The binder covered one face of a helix on its target, a strip of aliphatic and tyrosine side chains bordered by lysines and an arginine, and it also reached a short neighbouring segment. The target was a ribosomal protein eL8/eL30/eS12/Gadd45 domain-containing protein from Lotharella, possibly just one domain of it. Nothing here was measured experimentally; all structures and effects on binding were computed predictions.

Target sequence: MVSKSASLKMSSALKKKIIMSINENIHKKKTIIGKKNVLKKLCDKKIDTIIACNNIPVYLKIQLRLYSKLYGVKLIEFDGDNIELAIACNLGFRVTVISILR

Starting minibinder, 79 residues: DKEKYIKSVLDELLRRFGQTIRRYRGMKGFEELEEDLDEAIEEYADEFMENPKLNPVRHINEFHRDLMKIVRRHKRKNQ

Predicted starting complex, target first:
Amino acid sequence: MVSKSASLKMSSALKKKIIMSINENIHKKKTIIGKKNVLKKLCDKKIDTIIACNNIPVYLKIQLRLYSKLYGVKLIEFDGDNIELAIACNLGFRVTVISILR
Amino acid sequence: DKEKYIKSVLDELLRRFGQTIRRYRGMKGFEELEEDLDEAIEEYADEFMENPKLNPVRHINEFHRDLMKIVRRHKRKNQ
């Protein structure tokens, strides 16, 4: 059956869909990029979804999972590191956390 | 601004806890530790959502204590 500790592999189709959604919302200026900015904005309750790369520190993973539950925010654990996420979104810098606004 | 204060307490607590668990990152059974921590997080979040009226700082302190119990239990297993 399903193991909670197992690394969940994201399908190629789902991964592409997530990337398209991020890029769409960047164009609409409905994203907040960066761990510090995203965590600060949570209290405003305007965040719909958080996307986090797979090489974030454990404490940040815990923090995001907790806040996902407390604030009713969707958390997507992207199947790629901070470089892969940046490249996929055509960002000229490494990205660990991106949020999409409501 | 009670919510912002509570979040700031949680942010600092989790940052400090992160320093604690960094020491275990390469150790045997770390994935099992992560699972136990995730369960504790789910339980805390559910409890907080069901009982938001009570002393939130007390709930946060209890959460920290539960996290540390899990870490200490794991440490003993891998002595």
């Amino acid at each position: 059956m399903v193991s909670k500790s197992a690394s969940l592999k994201m399908s190629s189709a789902l991964k592409k869909k997530i990337i398209m959604s991020i890029n769409e919302n960047i164009h609409k200026k409905k994203t907040i990029i960066g761990k510090k900015n995203v965590l600060k904005k949570l209290c405003d309750k305007k965040i719909d979804t958080i996307i986090a790369c797979n090489n974030i520190p454990v404490y940040l993973k815990i923090q995001l999972r907790l806040y996902s539950k407390l604030y009713g925010v969707k958390l997507i654990e992207f199947d790629g590191d901070n470089i892969e996420l940046a490249i996929a979104c055509n960002l000229g810098f490494r990205v660990t956390v991106i949020s999409i606004l409501r | 601004d009670k919510e912002k204060y509570i979040k700031s307490v949680l942010d600092e607590l989790l940052r400090r806890f992160g320093q604690t668990i960094r020491r275990y990152r390469g150790m045997k059974g770390f994935e099992e530790l992560e699972e136990d921590l995730d369960e504790a997080i789910e339980e805390y979040a559910d409890e907080f959502m069901e009982n938001p009226k009570l002393n939130p700082v007390r709930h946060i302190n209890e959460f920290h204590r539960d996290l540390m119990k899990i870490v200490r239990r794991h440490k003993r297993k891998n002595q």

Each mutant was made from, and compared with, the parent sequence, meaning the best design up to that point.

E34K reversed a charge on binder helix 2, where E34 formed a salt bridge with target K61. The modelled interaction got weaker. The mutant could not be placed reliably on the target, but trading an attractive pair for two nearby positive charges was a plausible cause in this setting.

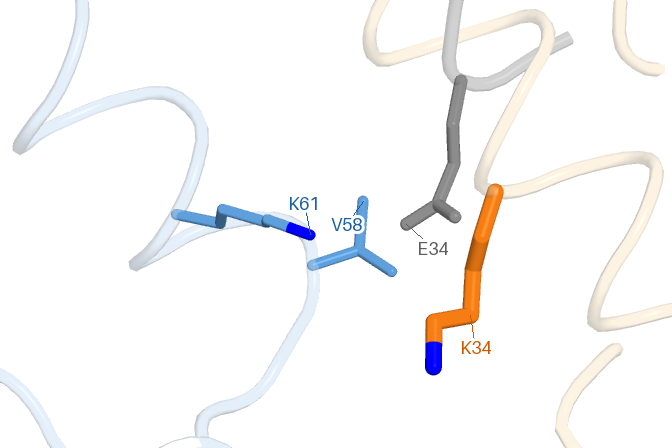
E34K beside target V58 and K61, with the old side chain in gray, the new one in orange and target residues in blue. The close-ups each come from a single predicted structure, whose polar contacts are dashed; only those that persist from model to model count as bonds in the text.

On helix 1, K4M replaced a lysine that rested against target C43. This left the modelled interaction about the same, and the substitution was not kept. Methionine touched the same cysteine, suggesting that the contact did not depend on charge.

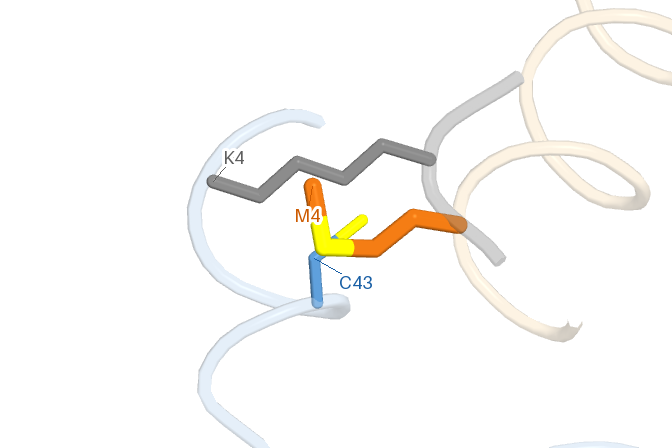
Binder substitution K4M next to target C43.

L14K put a charge on helix 1 where leucine had lain against target Q63. A weaker modelled interaction resulted. No dependable pose emerged; lysine probably suited this position poorly because burying its charge would cost it contact with water.

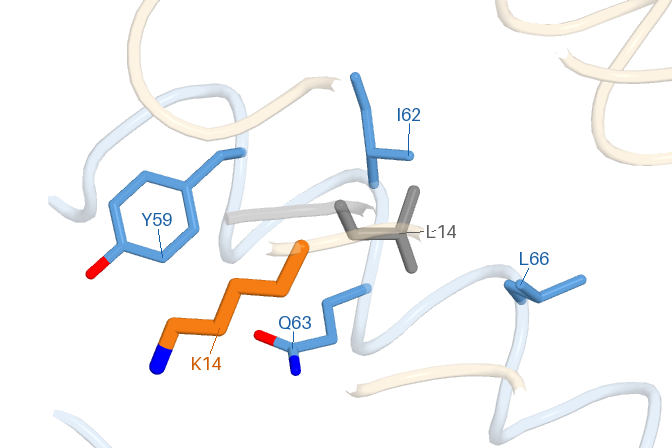
L14K laid onto the parent's pose, with target Y59, I62, Q63 and L66.

K7L removed a helix 1 lysine that hydrogen-bonded to the backbone of target L39 and touched target L42, C43 and Y67. The modelled interaction hardly changed. Leucine met target C43, Y67 and Y71, with a backbone hydrogen bond to Y67. Binder E3 exchanged its salt bridge to target K45 for a hydrogen bond to target Y71, while binder D11 lost a hydrogen bond to target Y67. Gains and losses may have balanced.

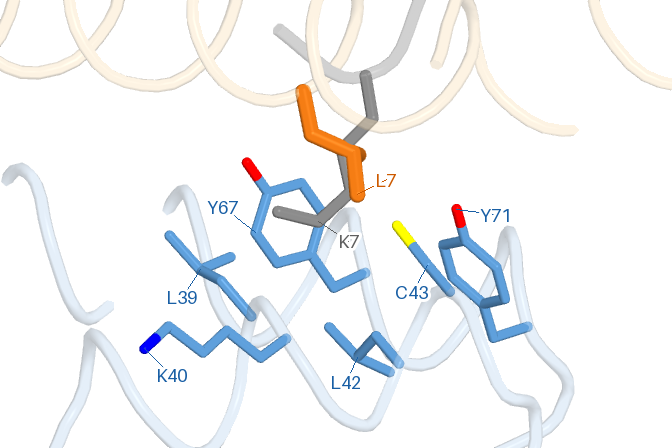
K7L among target L39, K40, L42, C43, Y67 and Y71.

E3Q, R15F and E39Q were made together. On helix 1, E3 paired with target K45 and R15 grazed target Y59; E39 on helix 2 had no consistent partner. The modelled interaction was neither clearly stronger nor weaker, so the starting design remained the parent sequence. Binder Q3 only brushed target K45, F15 settled against target Y59, and Q39 stayed uninvolved. The aromatic contact might have offset the lost salt bridge, or neither mattered much.

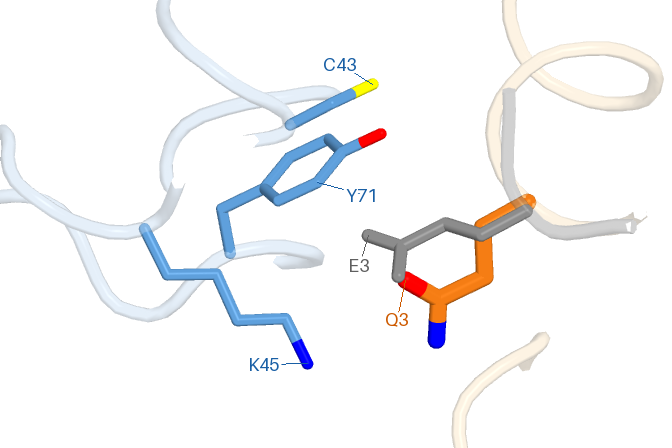
E3Q near target C43, K45 and Y71.

F63R exchanged a helix 3 phenylalanine, which contacted target L66, for arginine. The modelled interaction became much stronger, and this mutant became the parent sequence. The arginine had no lasting target contact, but the binder shifted: its I6 now met target L70, its L14 met target L66, and its D38 met target I62. Binder K7 let go of target L39, L42 and C43. The benefit was therefore probably indirect, with helices 1 and 2 seated better on the hydrophobic strip.

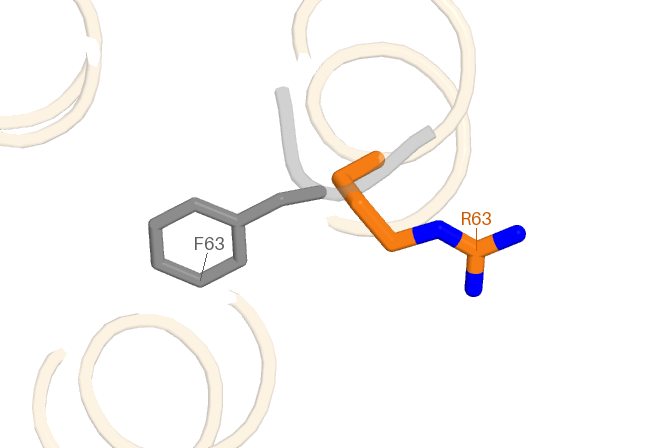
F63R with the parent laid onto the mutant's pose and no target residue near enough to draw.

The next mutant combined K7N, L10F and D46E. Binder K7 now lay along target Y67 and Y71, L10 just reached target L66, and D46 on helix 2 formed a salt bridge with target K69. Together they made the modelled interaction much weaker. Without a trustworthy pose, the cause remained open: asparagine lacks lysine's long aliphatic stem, phenylalanine could crowd the interface, and glutamate moves the charge outward.

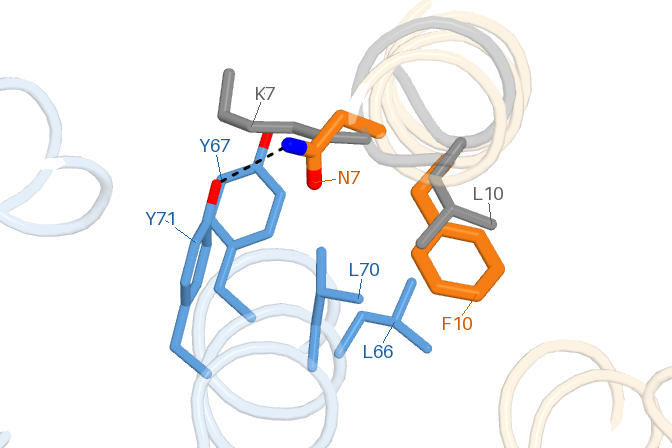
K7N and L10F with target L66, Y67, L70 and Y71.

L10M changed only the helix 1 leucine that skimmed target L66. There was little difference in the modelled interaction. The flexible methionine made fuller contact with target L66 and L70, but this brought no evident advantage and was not carried forward.

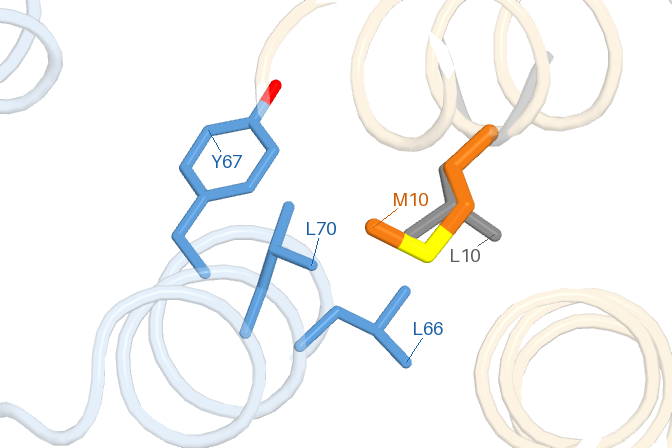
L10M facing target L66, Y67 and L70.

A45M enlarged a helix 2 alanine that sat against target L66. The modelled interaction weakened. Methionine still touched that leucine, but binder L14 no longer did, and binder E42 lost its salt bridge to target K69. The larger side chain may have disturbed the close approach of the helices.

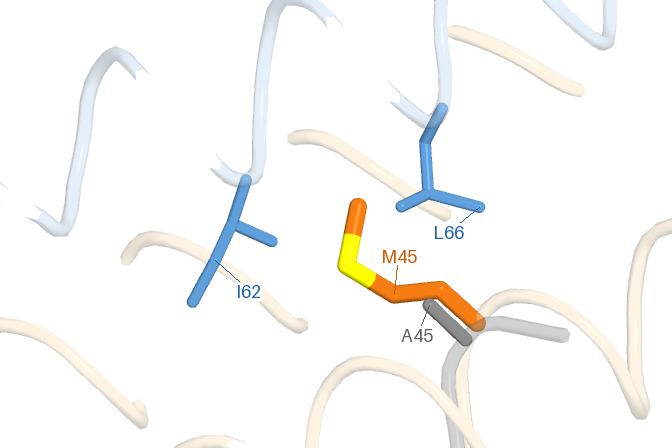
A45M beside target I62 and L66.

L14I swapped leucine for its isomer at a helix 1 position touching target Y59, Q63 and L66. The mutant had a weaker modelled interaction than the parent sequence. Isoleucine retained target Q63 and L66 but missed Y59. Taken with L14K, this suggested that the site favored leucine's shape as well as its hydrophobicity.

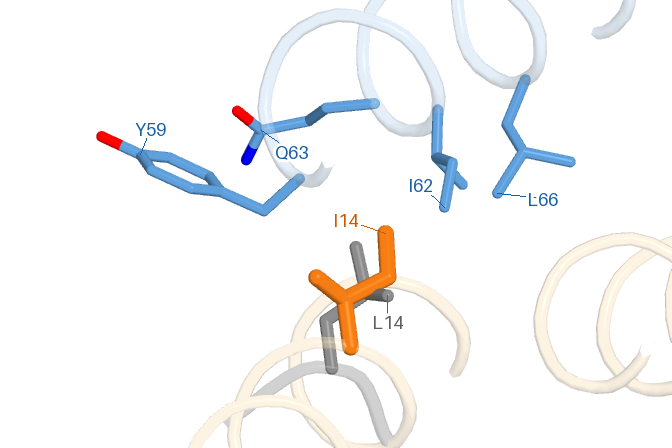
L14I with target Y59, I62, Q63 and L66.

K7L was then combined with D38L and E42D on helix 2. Binder K7 had contacted target Y67 and Y71, and D38 target V58 and I62; E42 had lain over target I62 while forming salt bridges with R65 and K69. The modelled interaction held roughly steady, and the parent sequence was retained. Binder L7 met target Y67 and L70, L38 met target K61, I62 and R65, and D42 kept only the bridge to target K69. Binder L10 and I21 gained hydrophobic contacts, whereas L14 and A45 lost target L66, so opposing effects may have cancelled.

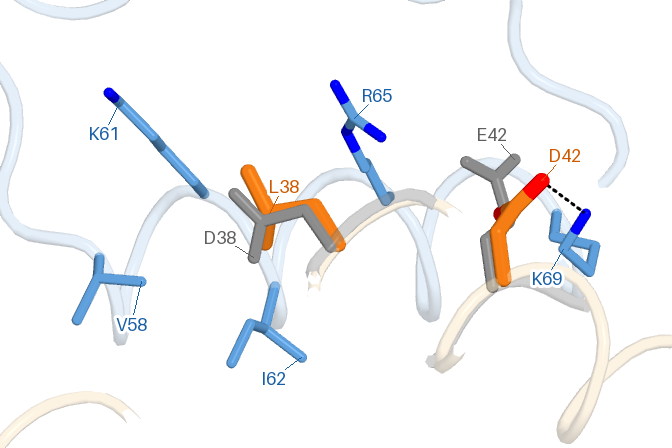
D38L and E42D near target V58, K61, I62, R65 and K69, with the parent laid onto the mutant's pose.

D11W introduced tryptophan on helix 1 in place of an aspartate hydrogen-bonded to target Y67. The modelled interaction was far weaker. Despite its size, the ring made only glancing contact with target Q63 and Y67. Since K7L had earlier lost that hydrogen bond at no clear cost, poorly accommodated bulk was probably part of the problem.

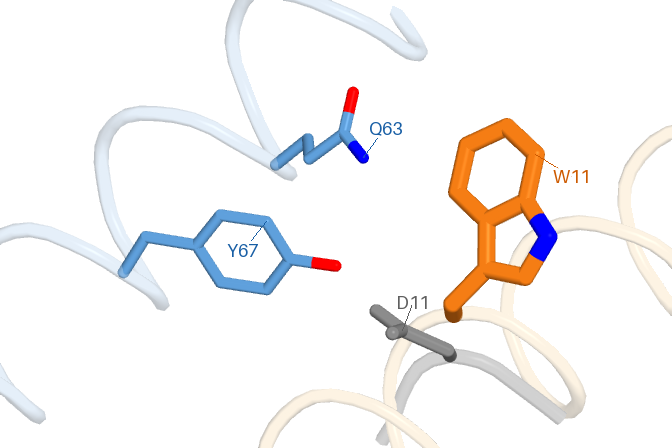
D11W next to target Q63 and Y67.

D11Y, D38W and A45I enlarged three side chains at once, whose target partners had been Y67, the V58 and I62 pair, and L66, respectively. The result was a much weaker modelled interaction. Binder Y11 scarcely reached target Y67, W38 lay on target V58 and Y59, and I45 stayed on target L66. Binder L10 gained target Y67, while L14 lost target L66. The single mutants made bulk at positions 11 and 45 a likely cause, though the three effects could not be separated.

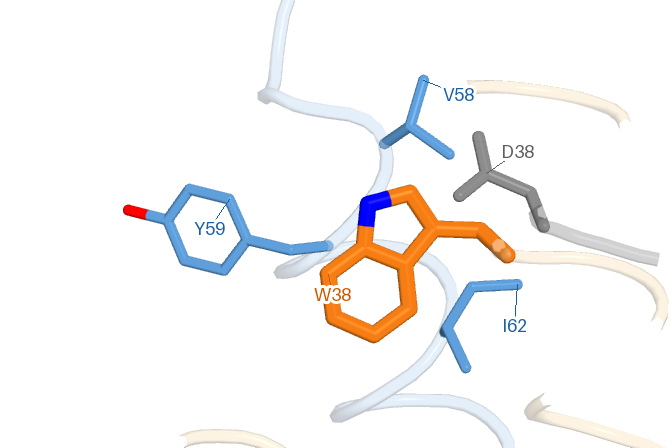
D38W with target V58, Y59 and I62.

E42D, now alone, shortened the helix 2 glutamate that touched target I62 and paired with target R65 and K69. The modelled interaction weakened sharply. Aspartate kept both salt bridges but leaned on target R65 instead of I62; binder D38 gained a bridge to target R65, and binder I41 reached target I62. These contacts did not readily explain so large a loss. Glutamate's reach may have mattered, with the accompanying leucines compensating in the earlier triple mutant.

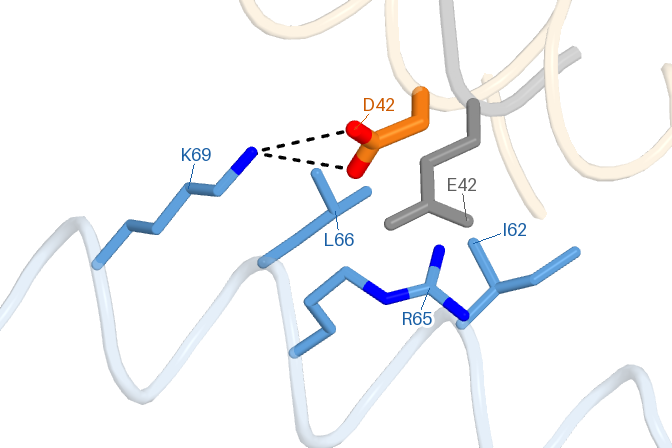
E42D among target I62, R65, L66 and K69.

A45V placed a branched side chain where the helix 2 alanine met target L66. It made the modelled interaction far weaker, and the binder's placement became uncertain. Valine is bulkier than alanine and less favorable in a helix. Every larger residue tried here appeared in a mutant that fared worse, consistent with a tight space.

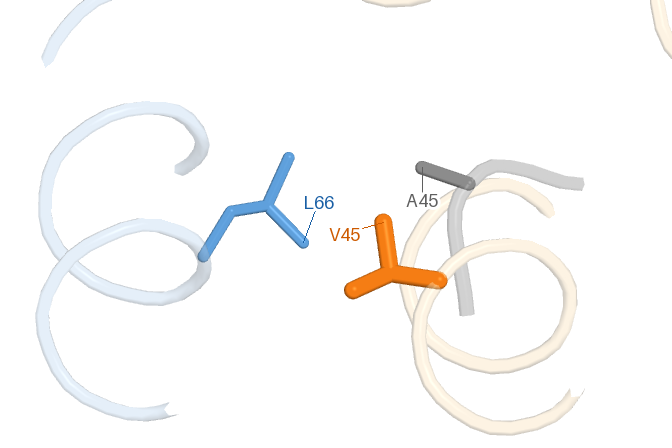
A45V opposite target L66.

R15P put proline within helix 1, replacing an arginine in marginal contact with target Y59. A much weaker modelled interaction followed. Proline only grazed target Q63, and binder E3 lost its bridge to target K45, although binder L10 and D11 made new contacts with target Y67 and binder I41 with target I62. Proline cannot donate a helical backbone hydrogen bond, so it probably distorted a helix carrying much of the interface.

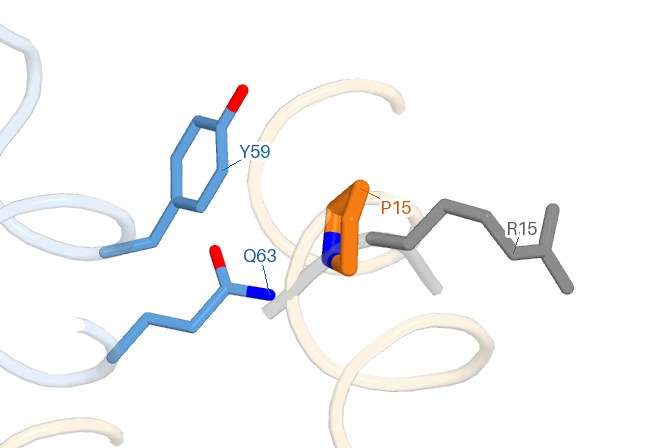
R15P near target Y59 and Q63, with the parent laid onto the mutant's pose.

K77A trimmed a lysine near the end of helix 3 that had no regular contact with the target. The modelled interaction grew stronger, and K77A joined F63R in the parent sequence. Alanine likewise stayed out of the interface, but binder F17 gained target Y59 and I62, and binder I41 also gained target I62. A subtle adjustment of the helical bundle was possible; the contacts did not show how the effect travelled.

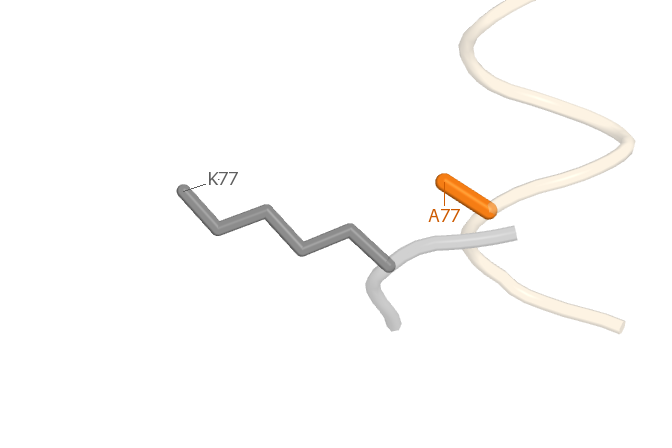
K77A, with no target residue close enough to be shown.

E34K, D38E and E50A all altered helix 2. Binder E34 by now only brushed target V58, D38 touched target I62, and E50 had no stable partner on the target. This combination strengthened the modelled interaction and was kept. Binder K34 rested on target V58, E38 spanned target V58 and I62 and formed a salt bridge with K61, and A50 remained uninvolved. Binder L10 gained target L70 and L14 gained target I62, while binder E3, K7 and F17 lost target L70, Y71 and Y59, respectively. Unlike in the starting design, E34K broke no salt bridge here, and E38 supplied a partner for target K61. That might explain the different outcome, but no single substitution could be credited.

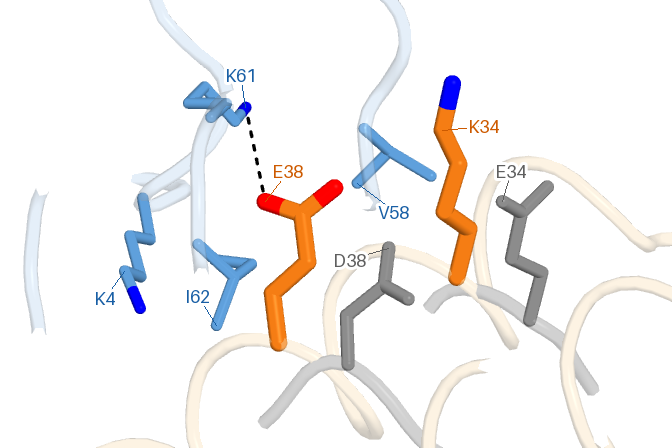
D38E and E34K with target K4, V58, K61 and I62.

That mutant was the best design overall. It carried E34K, D38E, E50A, F63R and K77A, its interface was predicted with confidence, and its modelled interaction was much stronger than that of the starting design.

Final sequence: DKEKYIKSVLDELLRRFGQTIRRYRGMKGFEELKEDLEEAIEEYADEFMANPKLNPVRHINERHRDLMKIVRRHKRANQ

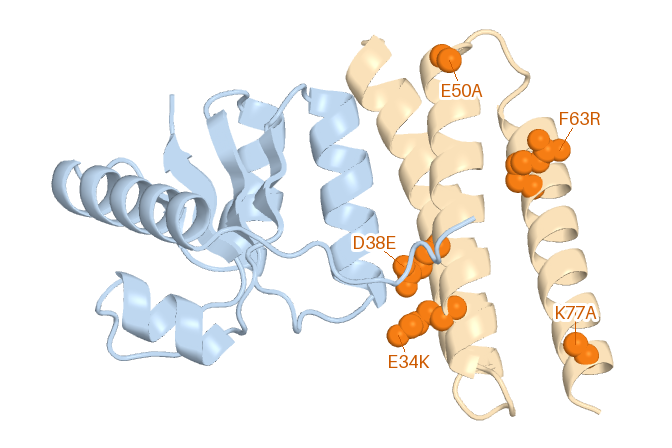
The whole final complex, with the target in pale blue, the binder in pale orange and side chains that differ from the start as orange spheres.

The predictions favored a binder that laid two helices over target V58, Y59, I62, L66, Y67 and L70. On binder helix 1, I6, L10, L14, F17 and the stem of K7 supplied nonpolar contact. Leucine was preferred at position 14, whereas position 10 tolerated methionine and position 7 leucine. Position 11 favored a small aspartate, hydrogen-bonded to target Y67, over a large aromatic ring. On helix 2, the preferred arrangement was alanine at 45 against target L66, with acids facing the basic border: E38 for target K61, the full length of E42 for target R65 and K69, and D46 for target K69. Binder K34 and M49 covered the two ends of the strip. On helix 3, arginine at 63 and alanine at 77 were favored without steadily touching the target.

The predictions disfavored added bulk at binder positions 11 and 45, lysine or isoleucine at 14, proline within helix 1, shortening E42 on its own, and reversing the charge paired with target K61 without supplying another acid.